# Nanobody against an alphaproteobacterial DUF3775 domain: design review

The target is a DUF3775 domain-containing protein from Alphaproteobacteria, and the binder is a nanobody. The structures here are models, and every statement about binding is a prediction drawn from them, not a measurement.

Target sequence: MAETLQETEGDLSRDEITQEIESMNDEQKDALVALFWIGRGDAEPAEWEATKALARQQHDGLVSRYLLGQPEVGEFLTEGLERMLEFGVD

Starting binder sequence: QVQLQESGGGLVQPGGSLRLSCAASGDVSSILLLGWYRQSPGKQRELVATIVKALGIHHVYSVKGRFTISRENAKNAWYLQMNSLKPEDTGVYYCHALLTSLTRSWGQGTQVTVSS

Structure prediction before any mutation:
């Protein structure tokens, strides 16, 4: 059963996406999880630092495995990104 | 601290193409997302395109498929390919990085003028 997490042309394989995420430092990984949670509606943009701290405390394995196992991860990351960009402007 | 440098702007005729480049230096490991904004005369700066770095997710806004954003994996650089340019695309284009602290880093801007 093949699963593609890439929404654009010239897609990376699942292994390449895993390597990209795992090459990030801890702050970047925490921020990525926080964006996902905000996009999914589990947290609000005003809770950014607390959400990153929660991500840090709750990691129990590879962030790549967690995120790539989530339904609609790309869509929620995009939503979280848009919410944070709009939040910072105001 | 992250520093961004744009290049590739200029004067082009309607229907033409330009490729903008952005190079990042400094604490590039703090970058969470990469993008491009533009500012037309008398208007607010608007988001044109962005990449979520880790997942290669490209999002391009309101240009009907005429622009493509891309990243050079081995470099801290990203590009905006602009095709089928129209006079309304005229403006100053800024490369942009959002850091994990939510601090924004901006380039100095590069002028794009589309005029016959």
């Amino acid at each position: 059963m093949a699963e593609t997490l890439q929404e654009t042309e010239g897609d990376l394989s699942r292994d390449e996406i895993t390597q990209e995420i795992e090459s990030m430092n801890d702050e970047q990984k925490d921020a990525l999880v926080a964006l996902f949670w905000i996009g999914r509606g589990d947290a609000e943009p005003a809770e950014w630092e607390a959400t990153k701290a929660l991500a840090r405390q709750q990691h129990d394995g590879l962030v790549s495995r967690y995120l790539l196992g989530q339904p609609e991860v790309g869509e929620f990351l995009t939503e979280g990104l848009e919410r944070m960009l709009e939040f910072g402007v105001d | 601290q992250v520093q961004l440098q744009e290049s590739g702007g200029g004067l082009v005729q309607p229907g033409g193409s330009l490729r903008l480049s952005c190079a990042a230096s400094g604490d590039v490991s703090s970058i969470l997302l990469l993008g491009w904004y533009r500012q037309s005369p008398g208007k607010q700066r608007e988001l044109v395109a962005t990449i979520v770095k880790a997942l290669g997710i490209h999002h391009v806004y309101s240009v009907k498929g005429r622009f493509t954003i891309s990243r050079e994996n081995a470099k801290n650089a990203w590009y905006l390919q602009m095709n089928s340019l129209k006079p309304e695309d005229t403006g100053v284009y800024y490369c942009h990085a959002l850091l994990t602290s939510l601090t924004r880093s901006w380039g100095q801007g590069t002028q794009v003028t589309v005029s016959s």

In the starting pose, all three CDR loops met the target. CDR1 placed binder Leu32 against target Ala31, Leu35 and Trp48, while the backbones of Ser29 and Ile31 hydrogen-bonded to target Gln28. CDR2 rested Leu55 on target Ile21 and Leu77. In CDR3, Thr100 sat over target Gln28 and Ala31, Leu102 lay on Trp48 and Met84, and Arg104 hydrogen-bonded to the backbone of Leu85. Framework Arg71 formed a salt bridge with target Glu20. This design was the first reference.

## Step 1: Isoleucine 31 to leucine, leucine 32 to serine

Logged: isoleucine 31 to leucine with leucine 32 to serine. Predicted affinity for the target: worsened. In the reference, Ile31 gave a backbone hydrogen bond to target Gln28, and Leu32 filled a greasy patch of Ala31, Leu35 and Trp48. The model placed neither new residue reliably. Small, polar serine probably suits that patch poorly, though the paired mutations cannot be separated. The reference stayed.

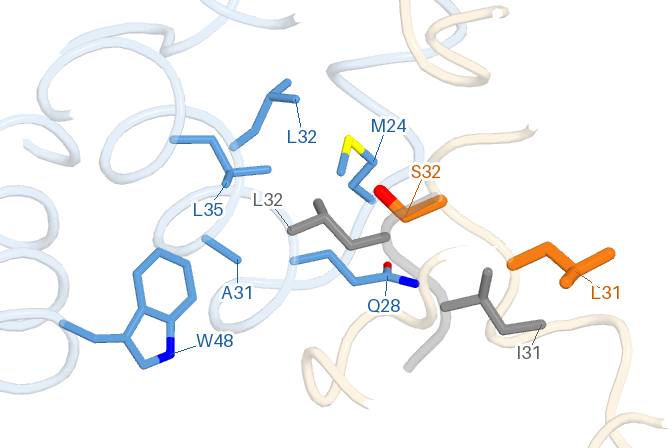
Isoleucine 31 to leucine and leucine 32 to serine, with the old side chains gray, the new ones orange and target residues including Gln28, Ala31, Leu35 and Trp48 blue. Here and below, any dashes link polar atoms that lie close in one sampled model; some don't hold up in repeat predictions, and the text doesn't count them.

## Step 2: Threonine 100 to arginine

Under threonine 100 to arginine, binding to the target was predicted to be worse. Thr100, in CDR3, had lain on target Gln28 and Ala31 while its backbone hydrogen-bonded to Trp48 and Lys52. Arginine had no dependable placement, so its contacts are unknown. Its length and its positive charge, close to target Lys52, may both have been unwelcome. The reference stayed.

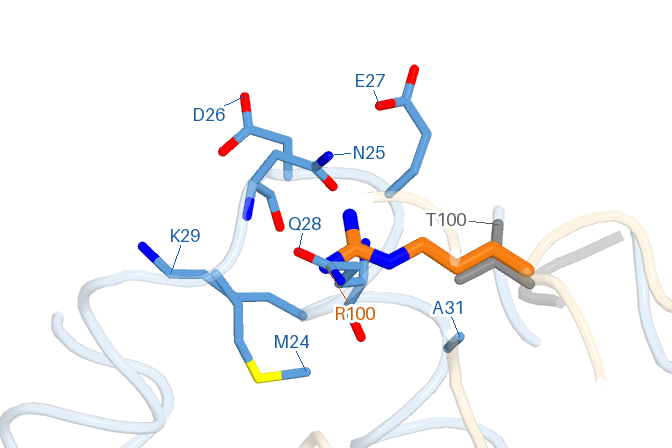
Threonine 100 to arginine, laid onto the earlier design's pose, near target Glu27, Gln28 and Ala31.

## Step 3: Threonine 50 to isoleucine

The binder bearing threonine 50 to isoleucine was predicted to stick to the target worse than the reference. Thr50, in CDR2, had only grazed target Leu81. Isoleucine is bulkier and more hydrophobic, but the model did not settle on a position for it, so the contacts leave the drop unexplained. The reference stayed.

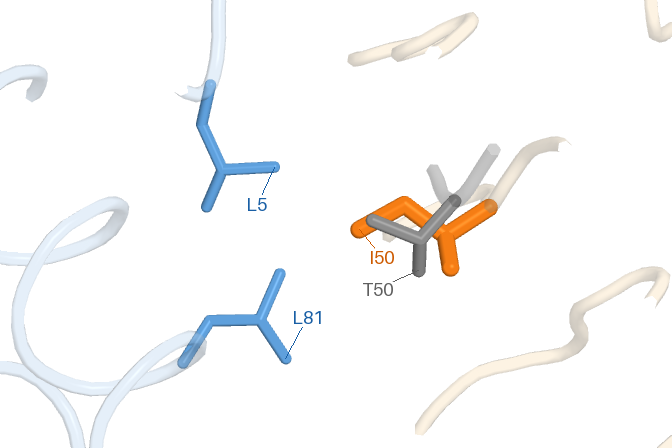
Threonine 50 to isoleucine, with target Leu5 and Leu81.

## Step 4: Glycine 56 to asparagine, histidine 96 to isoleucine

Regarding the target, the variant with glycine 56 to asparagine and histidine 96 to isoleucine was predicted to be about as good a binder as the reference. Gly56, in CDR2, had no lasting target contact, and His96, in CDR3, made only a glancing one with Leu85. Neither replacement was placed with confidence. Little contact was at stake, which may be why little changed. The pair was not carried forward.

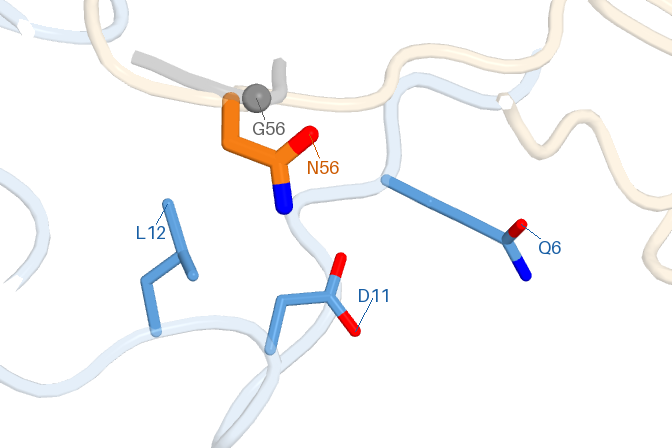
Glycine 56 to asparagine, with target Gln6, Asp11 and Leu12.

## Step 5: Leucine 102 to glycine

Per the modelling run, leucine 102 to glycine appears to boost binding, by a large predicted margin. Leu102, in CDR3, had lain on target Trp48 and Met84; glycine, with no side chain, merely brushed them. The pose shifted: Leu32 reached Gln28, the Ser101 backbone hydrogen-bonded to Trp48, and Trp106 met Leu85, while Ala54 left Met24. Removing bulk may have let the binder settle closer elsewhere. This mutation was carried forward as the new reference.

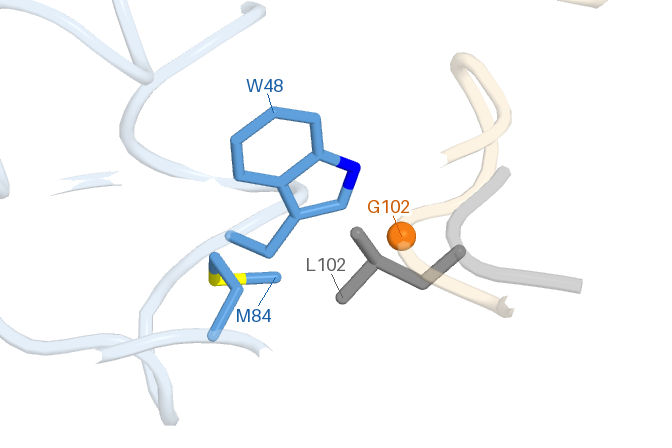
Leucine 102 to glycine, with target Trp48 and Met84.

## Step 6: Isoleucine 57 to serine

If you make isoleucine 57 to serine in this binder, predicted binding to the target stays put, or nearly so. Ile57, in CDR2, had rested on target Gly74; the smaller, polar serine held no steady contact. The pose shifted, and Arg104 gained a hydrogen bond to the backbone of Gly88. That gain may have offset the lost hydrophobic contact. The reference stayed.

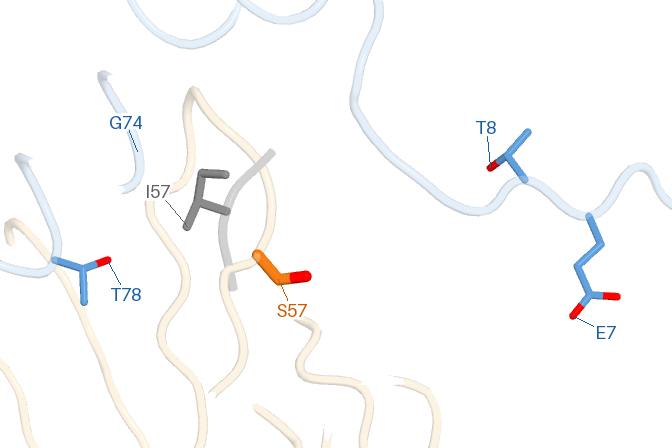
Isoleucine 57 to serine, with target Glu7, Thr8, Gly74 and Thr78.

## Step 7: Threonine 100 to asparagine

Logged: threonine 100 to asparagine. Predicted affinity for the target: much worsened. In the new reference, Thr100 hydrogen-bonded to target Glu27, lay against Glu27, Gln28 and Ala31, and kept its backbone bonds to Trp48 and Lys52. Asparagine kept those backbone bonds but touched only Glu27 with its side chain, and Leu55 came away from Leu77. Asparagine lacks threonine's methyl group, which probably matters beside Ala31. The reference stayed.

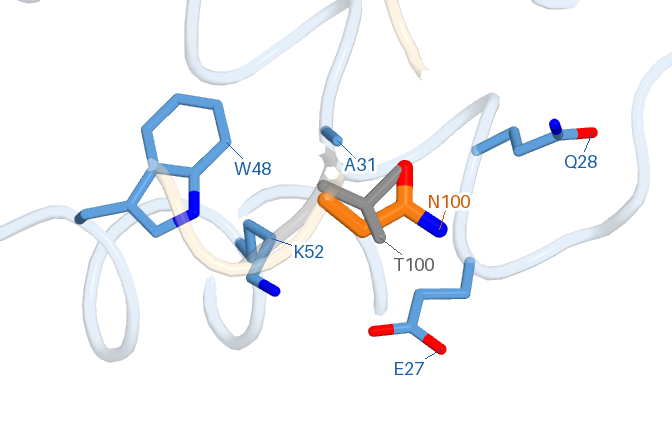
Threonine 100 to asparagine, with target Glu27, Gln28, Ala31, Trp48 and Lys52.

## Step 8: Leucine 32 to serine, leucine 55 to phenylalanine

Under leucine 32 to serine with leucine 55 to phenylalanine, binding to the target was predicted to be far worse. Binder Leu32 had covered target Gln28, Ala31 and Leu32, and Leu55, in CDR2, had nestled against Val73 and Leu77. Neither new side chain had a trustworthy position. Serine gives up hydrophobic surface and phenylalanine adds bulk; either could have hurt, and the pair does not say which. The reference stayed.

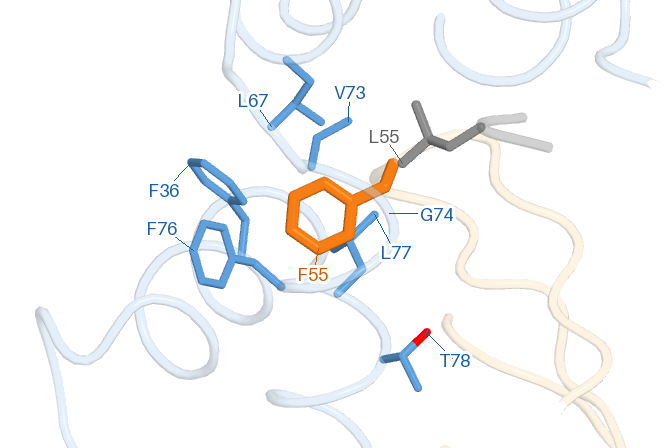
Leucine 55 to phenylalanine, laid onto the earlier design's pose, near target Val73, Leu77 and Thr78.

## Step 9: Leucine 32 to histidine, threonine 50 to arginine

The binder bearing leucine 32 to histidine and threonine 50 to arginine was predicted to stick to the target far worse than the reference. Leu32 had the same hydrophobic footing as before, while Thr50 only skimmed target Thr78 and Leu81. Both replacements were left without a clear placement. Putting polar histidine and charged arginine beside mostly nonpolar neighbors is a plausible cause, but the blame cannot be divided. The reference stayed.

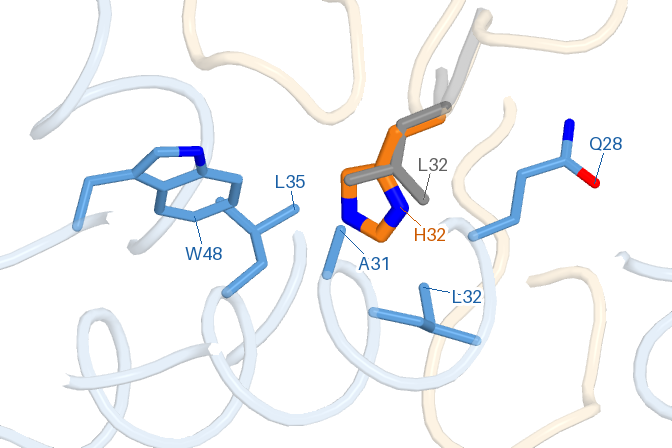
Leucine 32 to histidine, laid onto the earlier design's pose, near target Gln28, Ala31, Leu32, Leu35 and Trp48.

## Step 10: Leucine 33 to phenylalanine, glycine 56 to arginine

Regarding the target, the variant with leucine 33 to phenylalanine and glycine 56 to arginine was predicted to be a worse binder than the reference. Phe33, in CDR1, kept Leu33's contacts with target Leu35 and Leu81. Arg56 gained a salt bridge with Glu20 and contact with Leu12, where glycine had made none. Yet the pose shifted, costing the Ile31 backbone bond to Gln28, Leu32's contact there, and Trp106's contact with Leu85. The new charge pairing apparently did not repay those losses. The reference stayed.

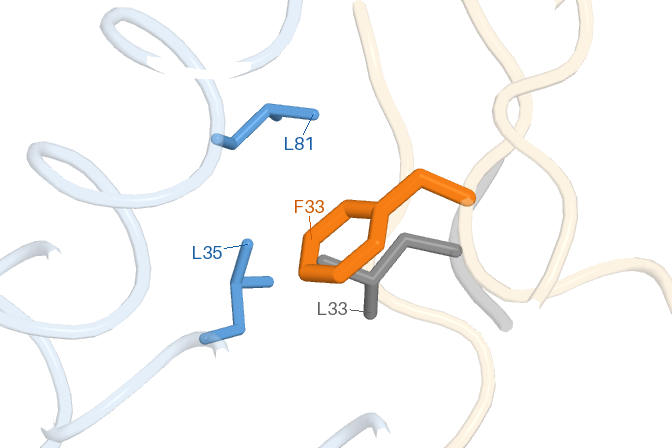
Leucine 33 to phenylalanine, with target Leu35 and Leu81.

## Step 11: Threonine 100 to serine, arginine 104 to leucine

Per the modelling run, threonine 100 to serine with arginine 104 to leucine appears to compromise binding. Ser100 kept the backbone bonds to target Trp48 and Lys52 but lost the hydrogen bond to Glu27 and the contact with Ala31. Leu104 still touched Leu85, but not Gly88, and could not replace arginine's hydrogen bonds to the backbones of Met84 and Val89. Lost polar contacts at both sites fit the decline, without showing which mattered more. The reference stayed.

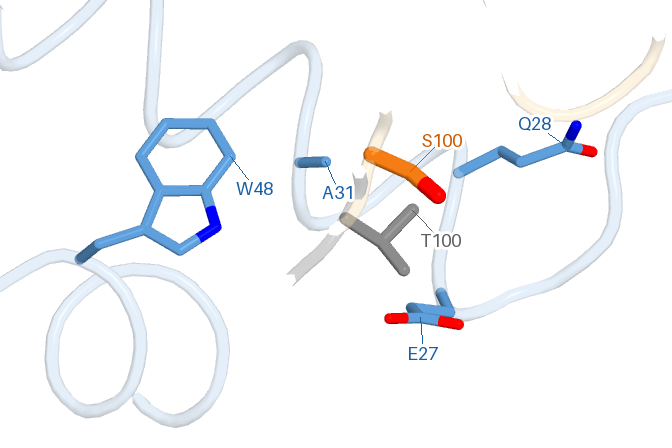
Threonine 100 to serine, with target Glu27, Gln28, Ala31 and Trp48.

## Step 12: Alanine 54 to leucine

If you make alanine 54 to leucine in this binder, predicted binding to the target stays about where it was. Ala54, in CDR2, had touched target Ile17 and Ile21. Leucine, being larger, reached Glu20, Ile21, Met24 and Leu32 instead. The wider contact brought no clear predicted gain, and the contacts do not show why. The reference stayed.

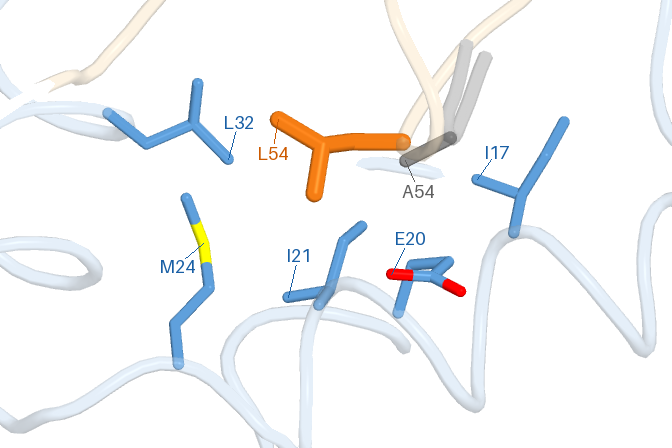
Alanine 54 to leucine, with target Ile17, Glu20, Ile21, Met24 and Leu32.

## Step 13: Alanine 54 to glycine, leucine 55 to isoleucine

Logged: alanine 54 to glycine with leucine 55 to isoleucine. Predicted affinity for the target: roughly maintained. Gly54 made only slight contact with target Glu20, Ile21 and Met24. Ile55 moved from Val73 and Leu77 to Ile21 and Leu32, still a hydrophobic setting, which may have helped balance the loss of CDR1 contacts with Gln28. The reference stayed.

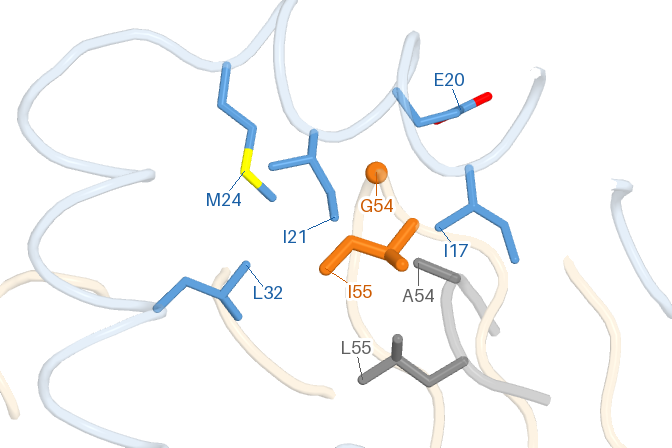
Alanine 54 to glycine and leucine 55 to isoleucine, with the old binder laid onto the new pose beside target Ile17, Glu20, Ile21, Met24 and Leu32.

## Step 14: Valine 52 to isoleucine, arginine 104 to histidine

Under valine 52 to isoleucine with arginine 104 to histidine, binding to the target was predicted to be better. Ile52, in CDR2, kept valine's contact with target Leu77. His104, in CDR3, kept a hydrogen bond to the backbone of Met84 and lay on Met84 and Leu85, giving up Val89 and Gly88. His96 also gained Leu85. Histidine's aromatic ring may suit this mix of polar backbone and hydrophobic side chains, but the two mutations were not tested apart. Both were carried forward as the new reference.

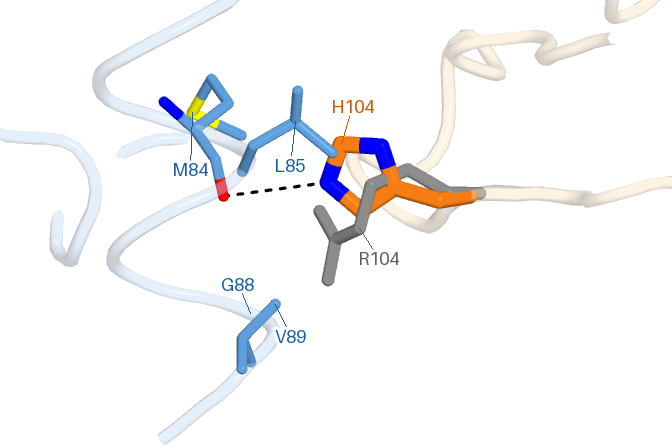
Arginine 104 to histidine, with target Met84, Leu85, Gly88 and Val89.

## Step 15: Histidine 59 to leucine

The binder bearing histidine 59 to leucine was predicted to stick to the target worse than the reference. In this pose, neither His59, in CDR2, nor its replacement held a steady target contact. The one recorded difference was His96 leaving target Leu85, which hardly accounts for the drop. The reference stayed.

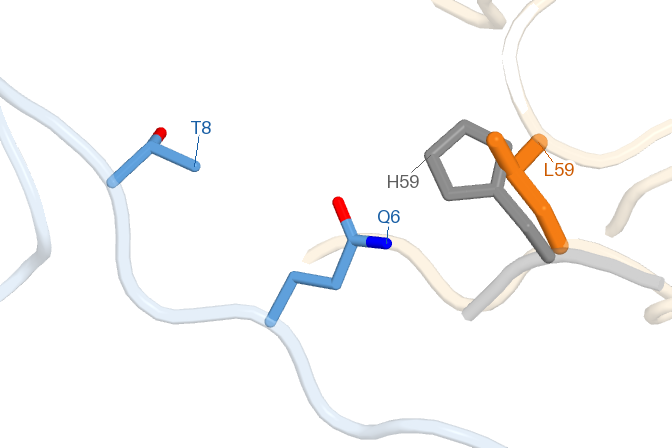
Histidine 59 to leucine, with target Gln6 and Thr8.

## Step 16: Glycine 56 to proline, threonine 103 to arginine

Regarding the target, the variant with glycine 56 to proline and threonine 103 to arginine was predicted to be a better binder than the reference. Pro56 made only slight contact with target Thr8, and Arg103, in CDR3, made none that lasted. The pose shifted, however: Tyr37 hydrogen-bonded to Glu82, Leu47 met Glu82, and Lys53 hydrogen-bonded to Ser23, while Ile52 and His96 lost their contacts. The benefit seems indirect, and neither mutation can claim it alone. Both were carried forward as the new reference.

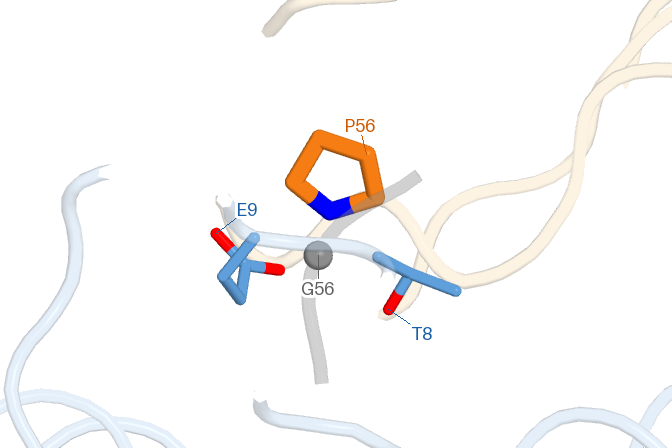
Glycine 56 to proline, with target Thr8 and Glu9.

## Step 17: Leucine 98 to tryptophan, threonine 100 to tyrosine

Per the modelling run, leucine 98 to tryptophan with threonine 100 to tyrosine appears to compromise binding severely. Trp98, in CDR3, traded target Leu35 for Trp48 and Met84 while keeping Leu81. Tyr100 still lay on Gln28 and Ala31 but lost the bond to Glu27 and the backbone bond to Trp48. CDR1 also lost contacts with Gln28 and Leu35. Two large aromatic rings were probably too bulky here, though their effects are not separable. The reference stayed.

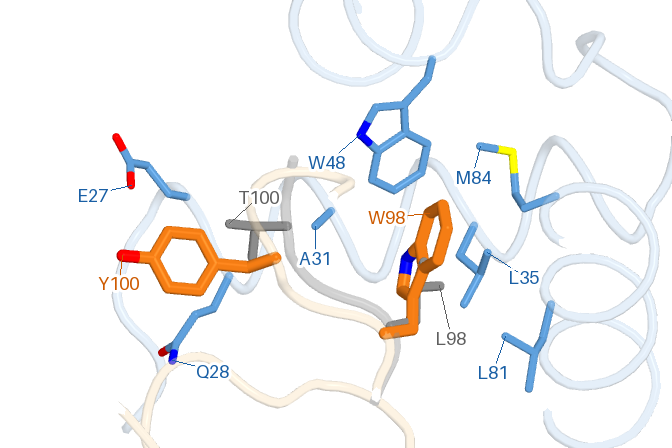
Leucine 98 to tryptophan and threonine 100 to tyrosine, with target Glu27, Gln28, Ala31, Leu35, Trp48, Leu81 and Met84.

## The resulting design

The best design was the step 16 binder, combining isoleucine 52, proline 56, glycine 102, arginine 103 and histidine 104. It was predicted to bind far better than the starting design, with a confidently modelled interface.

Final binder sequence: QVQLQESGGGLVQPGGSLRLSCAASGDVSSILLLGWYRQSPGKQRELVATIIKALPIHHVYSVKGRFTISRENAKNAWYLQMNSLKPEDTGVYYCHALLTSGRHSWGQGTQVTVSS

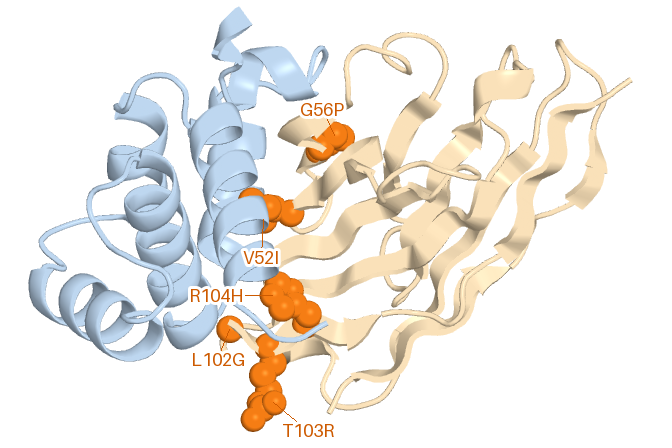
The whole final complex, with the target pale blue, the binder pale orange and the side chains that differ from the start shown as orange spheres.

## What this target wants from a binder

The predictions favor threonine at 100 above all: arginine and asparagine each lowered predicted binding alone, and serine and tyrosine did so in pairs. A small side chain that can both hydrogen-bond to target Glu27 and rest on Ala31 fits that pattern.

They also favor a hydrophobic residue at 32, against target Ala31, Leu32 and Leu35. Serine and histidine there always accompanied losses, though never as lone mutations. Leucines 33 and 98 extend this greasy contact to target Leu81; larger aromatics at either site appeared only in weaker pairs.

At 102, glycine was strongly favored over leucine. At 104, histidine came with a gain and leucine with a loss, both in pairs, which tentatively supports a side chain able to hydrogen-bond to the target backbone near Met84.

CDR2 is more forgiving at 54, where leucine was neutral alone and glycine neutral in a pair, and at 57, where serine was neutral. Position 50 is less so: isoleucine cost predicted binding, and arginine fared badly in a pair. Keeping histidine 59 is also favored, for reasons the contacts do not reveal. At 56, proline is worth keeping alongside arginine 103, while arginine at 56 shows that a new salt bridge is a poor bargain if the CDR1 contacts with Gln28 are lost.